Student: The target is a putative transcriptional regulator from bacteria, with this sequence: MNQSRRAILLALGNLVKKRRTELGISQEELGFRANLDRTYISGIERGVRNPSLTALVSLAKGLSLTVSTLLNGLEVEVDEIE

The starting minibinder is: GLFSDENLTPEETAAENAEIDAKFFAKMGNKEKQKLLKELIKILDKAIKKVKKQGGSPLLVDLLQLLKDQLEDLLAKVKAAQ

In silico complex, binder last:
């Protein structure tokens, strides 16, 4: 249970970091775009935050993605960890 | 959060996410909230069907279904408050 949920949080963190790096923006800049604190972004990227759904919507916007595209990317990352 | 039961400081996570949710909805009226929630539920429903069709992770399906159920509960509460 908790190890499996940890894997999903790591997958999300990997996805967010990959997309942010592709855009060439800092965690601070992503935080500005998503209206989230940089420390919250950092925690998500490290897999130590369990973001709310509204945070996921805000992240998708900040990463210039739809929520659907973010969720598809999460599926890929989850498969890579398993 | 993405999970109903967490191993990472549940009380602290719940408080942080509640603040983020409140900020997200801060100037959103009841009908605007309902529209957004209905849209997110549709997005999750499509994502669940896609992951199942492609033989994707059962853990991801369970997560997406939990999120959808949480949104349906929230939508019902928002409707009852109008």
């Amino acid at each position: 249970m908790n190890q499996s949920r940890r894997a999903i949080l790591l997958a999300l963190g990997n996805l967010v970091k990959k997309r942010r790096t592709e855009l060439g923006i800092s965690q601070e800049e992503l935080g500005f775009r998503a209206n989230l604190d940089r420390t919250y972004i950092s925690g998500i990227e490290r897999g130590v935050r369990n973001p709310s759904l509204t945070a996921l919507v805000s992240l998708a916007k900040g990463l210039s993605l739809t929520v659907s595209t973010l969720l598809n990317g999460l599926e890929v990352e989850v498969d890579e960890i398993e | 959060g993405l999970f109903s039961d967490e191993n990472l400081t549940p009380e602290e996570t719940a408080a942080e996410n509640a603040e983020i949710d409140a900020k997200f909805f801060a100037k959103m009226g009841n009908k605007e909230k309902q529209k957004l929630l209905k849209e997110l539920i549709k997005i999750l429903d499509k994502a669940i069907k896609k992951v199942k069709k492609q033989g994707g992770s059962p853990l991801l399906v369970d997560l997406l279904q939990l999120l959808k159920d949480q949104l349906e509960d929230l939508l019902a509460k928002v409707k009852a408050a109008q």

Tutor: Every structure and binding effect we discuss is computed, not measured.

Student: What happens with F3Y and I43M?

Tutor: The pair is predicted to be tolerated, so the starting design remains the incumbent, our best so far. In the binder's second helix, Ile43 rests against target Val67, and methionine also reaches target Leu71. Loop position 3 makes no lasting contact with either ring. Contacts come and go elsewhere without a net benefit.

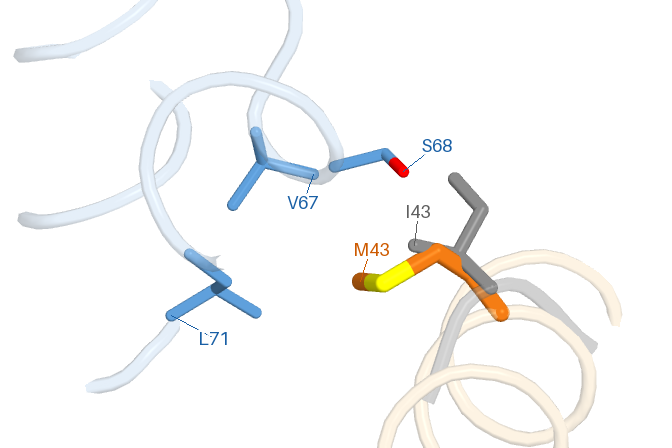
I43M beside target Val67, Ser68 and Leu71, with the old side chain gray, the new one orange and target residues blue. Throughout, dashed lines are the polar contacts of just the one model drawn; some don't hold up in repeat predictions, and the text doesn't count them.

Student: And K50F with L60A?

Tutor: This variant underperforms in silico. Leu60, in the binder's third helix, lies against target Leu74 and Glu75, which alanine appears too short to reach. The hydrogen bond from binder Ser57 to target Glu82 also disappears. Position 50 only grazes target Asn72 with either side chain, making L60A the likelier cause.

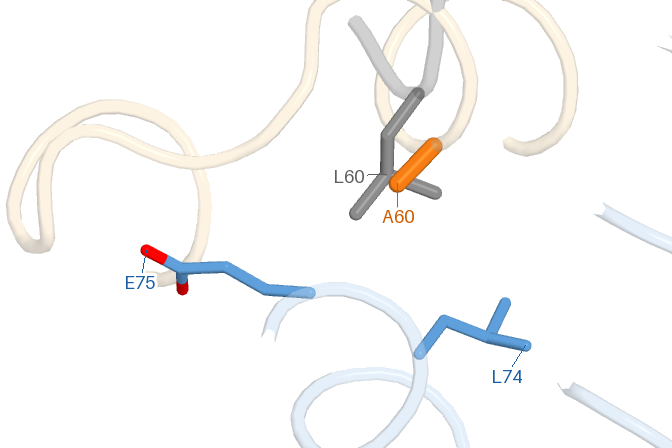
L60A with target Leu74 and Glu75.

Student: How do L8R and L59M fare?

Tutor: They come out level with the incumbent in silico. Binder Met59 keeps leucine's contact with target Ser4 and adds target Ile8. In the binder's loop, Arg8 replaces a disengaged leucine and brings a positive charge near target Arg49. Extra packing and repulsion may cancel, or both may be minor.

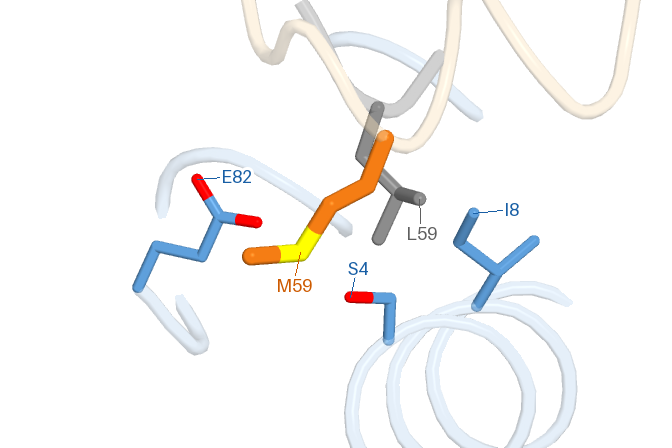
L59M near target Ser4, Ile8 and Glu82.

Student: What about F3V and F24N?

Tutor: They are predicted to be severely damaging, and no reliable bound arrangement emerges. Phe24, in the binder's first helix, normally covers target Thr54 and Val57. A small, polar asparagine is probably a poor match for their methyl groups. Binder Phe3 has no persistent contact to lose, so suspicion falls mainly on F24N.

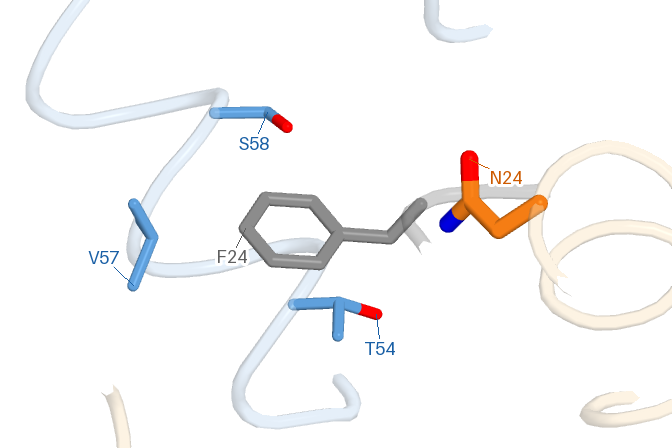
F24N with target Thr54, Val57 and Ser58.

Student: What do K50A and L64E do?

Tutor: The prediction is neutral. Binder Ala50 gives up a glancing contact with target Asn72, while position 64 only brushes target Leu71 as either leucine or glutamate. Binder Leu67 picks up target Leu53. Both mutated sites seem peripheral enough to accept different chemistry.

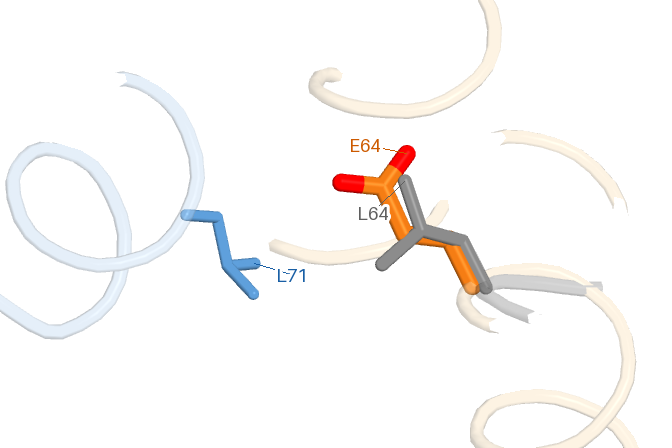
L64E beside target Leu71.

Student: And L2V with L60A?

Tutor: This pair is predicted to destabilize the complex. Loop position 2 is disengaged before and after, but Ala60 again loses target Leu74 and Glu75, and binder Ile43 leaves target Val67. Two setbacks sharing L60A suggest that the leucine's bulk matters, though neither isolates it.

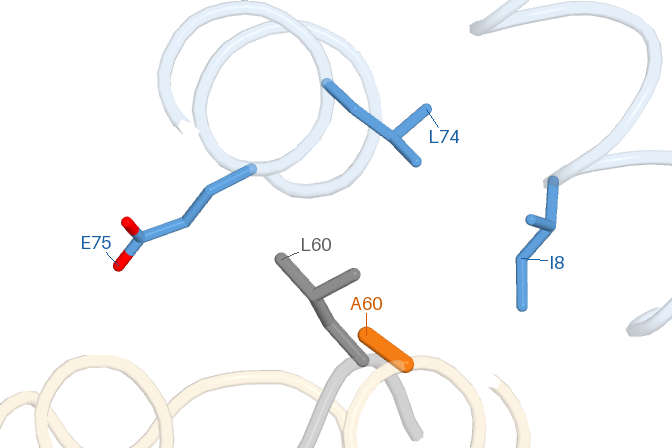
L60A near target Ile8, Leu74 and Glu75.

Student: What comes of F24E and S57Y?

Tutor: The variant underperforms badly in silico and cannot be placed on the target with confidence. Glutamate puts a charge where binder Phe24 meets target Thr54 and Val57. Tyrosine replaces a small loop serine that hydrogen bonds to target Glu82. Either could hurt, although the result echoes the earlier loss of Phe24.

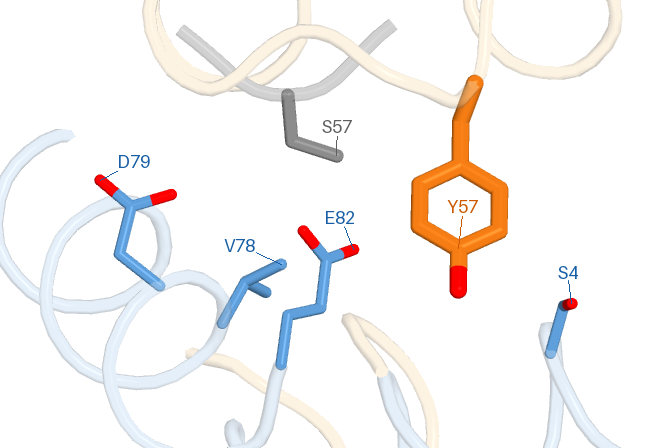
S57Y, overlaid on the incumbent's pose, with target Ser4, Val78, Asp79 and Glu82.

Student: How about S4E and F25D?

Tutor: They are predicted to destabilize the complex greatly, leaving its geometry uncertain. Binder Ser4 has no regular partner, whereas Phe25 joins its neighbor Phe24 against target Thr54. Aspartate removes that ring and is costly to shield from water, which plausibly accounts for the damage.

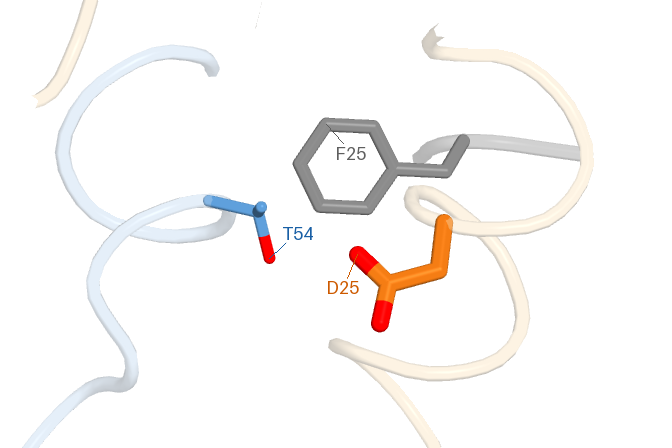
F25D beside target Thr54.

Student: What happens with K23E and L71F?

Tutor: Together they are predicted to be tolerated. Binder Lys23 hardly reaches target Asn35, while Glu23 hydrogen bonds to it. In the third helix, phenylalanine meets target Leu53 just as binder Leu71 does. The new bond and larger ring bring no clear gain, so the incumbent stays.

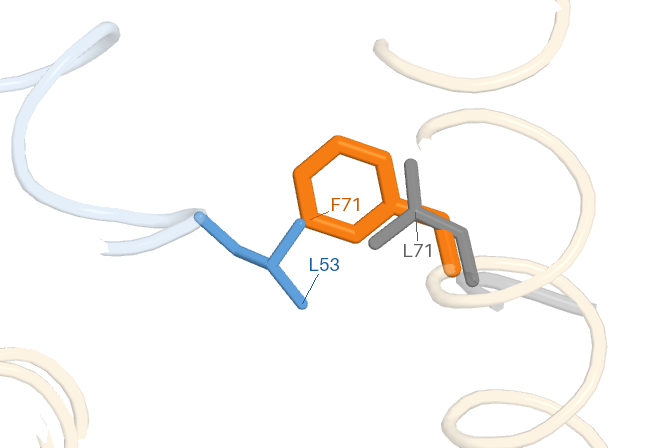
L71F beside target Leu53.

Student: And D21T with L44N?

Tutor: This combination is predicted to be highly damaging, with no dependable docking. Asp21, in the binder's first helix, hydrogen bonds to target Ser52 and Thr54, and threonine lacks its carboxylate. Binder Leu44 only skims target Leu71, but a polar replacement might disturb the binder's own helical packing. The blame cannot be divided.

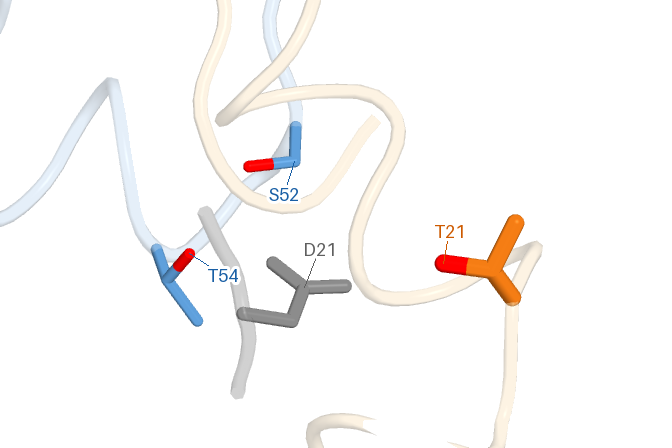
D21T, overlaid on the incumbent's pose, with target Ser52 and Thr54.

Student: What about D5I and D21V?

Tutor: They underperform by a wide margin in silico, again without a trustworthy complex. Valine's side chain cannot hydrogen bond to target Ser52 or Thr54 at all. Loop residue Asp5 has no stable contact in the incumbent, so position 21 is the stronger suspect.

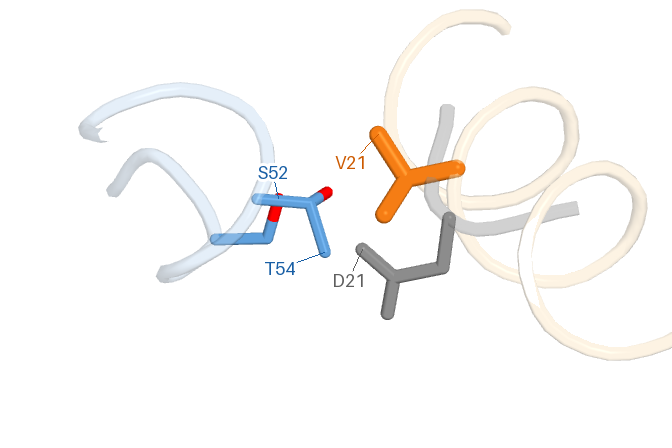
D21V, overlaid on the incumbent's pose, near target Ser52 and Thr54.

Student: How do L8D and D21S compare with the incumbent?

Tutor: Strong destabilization is predicted, and the binding mode is unresolved. Binder Leu8 has no steady contact to give up. Serine at 21 is polar, but shorter than aspartate and uncharged. With threonine, valine and serine all in poorly performing variants, I infer that target Ser52 and Thr54 favor a carboxylate, whose oxygens are good acceptors for hydroxyl groups.

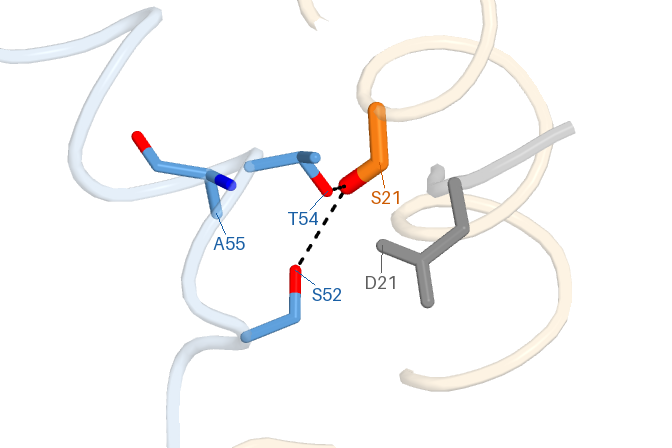
D21S with target Ser52, Thr54 and Ala55.

Student: What do L2K and I20E do?

Tutor: They are predicted to be damaging. Position 2 remains disengaged, and binder Glu20 still lies against target Leu36 and Tyr40, as isoleucine does. The contacts alone therefore don't explain the decline. One possibility is the cost of holding a charge against that largely nonpolar patch.

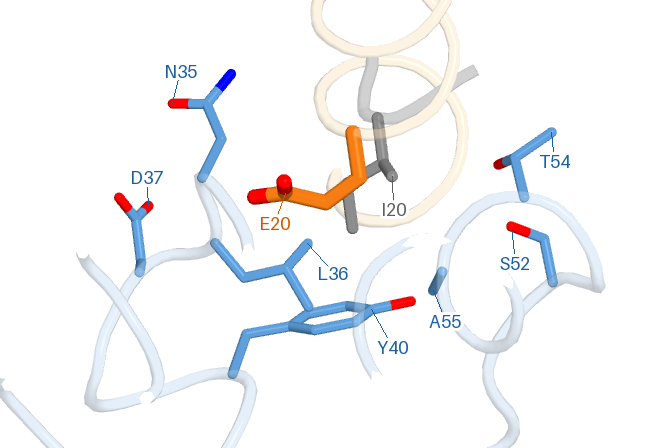
I20E among target residues including Leu36, Asp37 and Tyr40.

Student: And S4K with L67W?

Tutor: This variant far outperforms the incumbent in silico and replaces it, so both mutations carry forward. Binder Leu67, in the third helix, has no sustained target contact. Tryptophan reaches target Leu53, Leu56 and Leu74 and hydrogen bonds to the backbone of target Pro51. Its broad ring suits a leucine cluster, and its ring NH can donate to a carbonyl. Lys4, replacing a disengaged serine, merely grazes target Arg49, so Trp67 probably contributes more, though it is not tested alone.

The binder also shifts. Its Leu44 meets target Leu53, and its Lys50 forms a salt bridge with target Glu75. Meanwhile, binder Asn17, Ile43 and Ser57 lose their respective contacts with the target's Asn50 backbone, Val67 and Glu82.

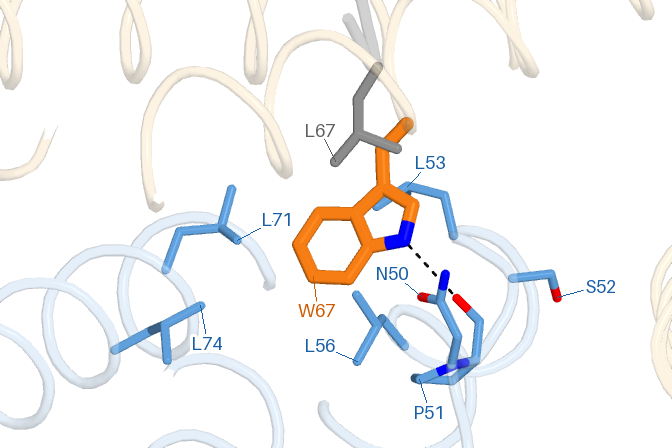
L67W among target residues including Pro51, Leu53, Leu56 and Leu74.

Student: On that background, what about K4I and F24Q?

Tutor: They are predicted to be very damaging, and no convincing placement survives. Binder Lys4 has only its faint contact with target Arg49 to lose, but glutamine removes the ring covering target Thr54 and Val57. Even with Trp67 present, the binder seems to need Phe24.

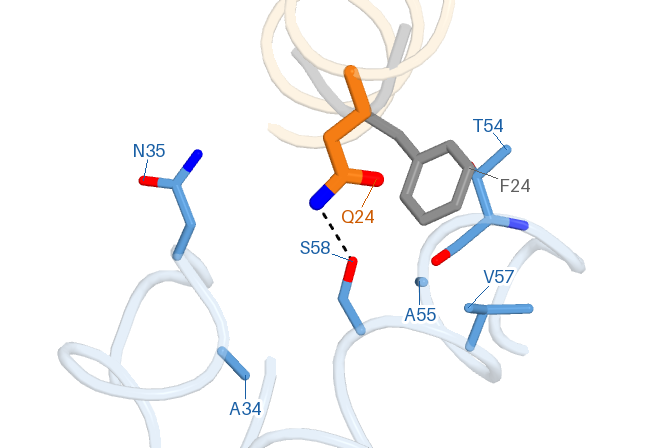
F24Q among target residues including Thr54, Val57 and Ser58.

Student: What happens with Q54R and L71G?

Tutor: The pair is predicted to stabilize the complex, and this variant becomes the incumbent. Gln54, in the binder's second helix, scarcely reaches target Glu75, whereas the longer, positive arginine forms salt bridges with target Glu75 and Asp79. Binder Gly71 gives up most of leucine's contact with target Leu53. Elsewhere, binder Phe3 gains target Leu9, and binder Ser57 and Leu59 engage target Gln3, while binder Glu16 loses its packing against target Arg49. The salt bridges plausibly outweigh the losses, but the two mutations' effects are not separated.

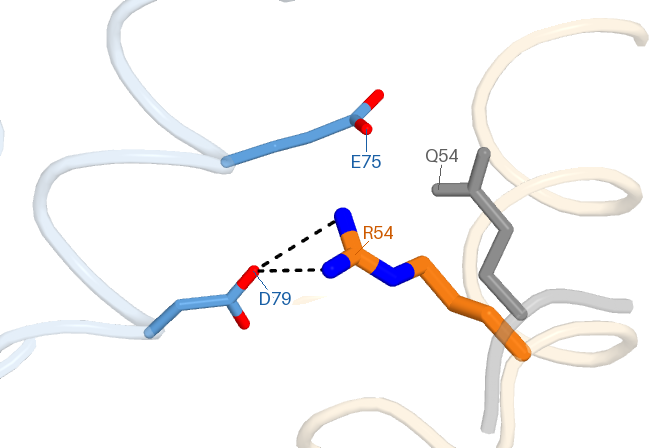
Q54R with target Glu75 and Asp79.

Student: How about D5I and L66S?

Tutor: Little changes in silico, so neither is kept. Binder Asp5 now packs against target Arg49 and forms a salt bridge with it, and isoleucine does neither. Ser66 drops leucine's marginal contact with target Asn50. Binder Gln70 gains packing against target Leu53 as several other contacts lapse. The contacts don't explain why these losses cost so little.

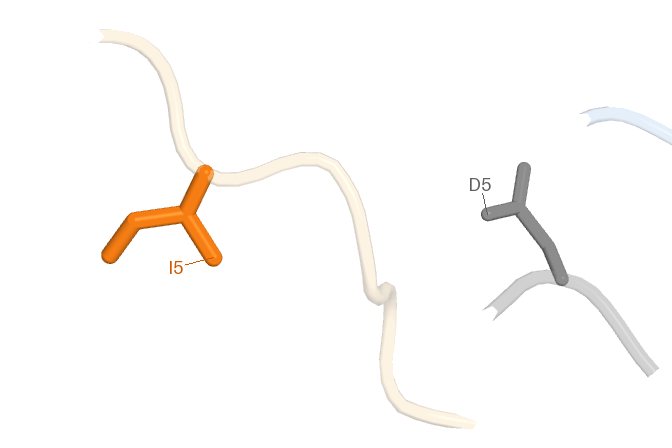
D5I, with the old binder overlaid on the new pose and no target residue near enough to draw.

Student: And E16S with A47G?

Tutor: These are predicted to be tolerated, and the incumbent stands. Binder Glu16 leans on target Tyr40 and pairs with target Arg49, while serine only brushes them. Gly47 loses alanine's light touch on target Leu71. The salt bridge may be worth little because water competes for exposed charges.

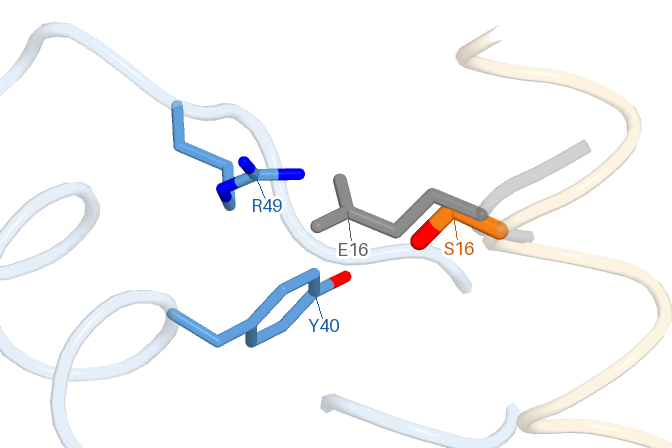
E16S with target Tyr40 and Arg49.

Student: Which design comes out best overall?

Tutor: The one carrying S4K, Q54R, L67W and L71G. It far outperforms the start in silico, with a confidently predicted interface. Its sequence is: GLFKDENLTPEETAAENAEIDAKFFAKMGNKEKQKLLKELIKILDKAIKKVKKRGGSPLLVDLLQLWKDQGEDLLAKVKAAQ

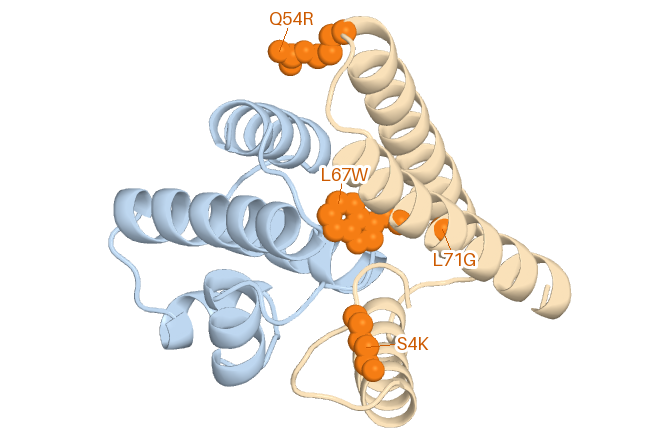
The whole final complex, with the target pale blue, the binder pale orange and side chains that differ from the start as orange spheres.

Student: What does this target want from a binder?

Tutor: The predictions favor a first helix with Asp21 hydrogen bonding to target Thr54, surrounded by nonpolar side chains: Ile20 against target Leu36 and Tyr40, Phe24 against target Thr54 and Val57, and Phe25 against that same threonine. In the third helix, they favor tryptophan at 67, reaching the target's leucine cluster and Pro51 backbone, and a leucine-sized residue at 60 against target Leu74 and Glu75. In the second helix, positive Lys50 and Arg54 complement the acidic patch of target Glu75 and Asp79.

Because the mutations come in pairs, these assignments are inferences. They argue against polar or charged replacements at binder positions 20, 24 and 25, against removing the carboxylate at 21, and against trimming 60 to alanine. There appears to be more freedom at binder positions 43, 59, 64 and 71, and in either salt bridge to target Arg49.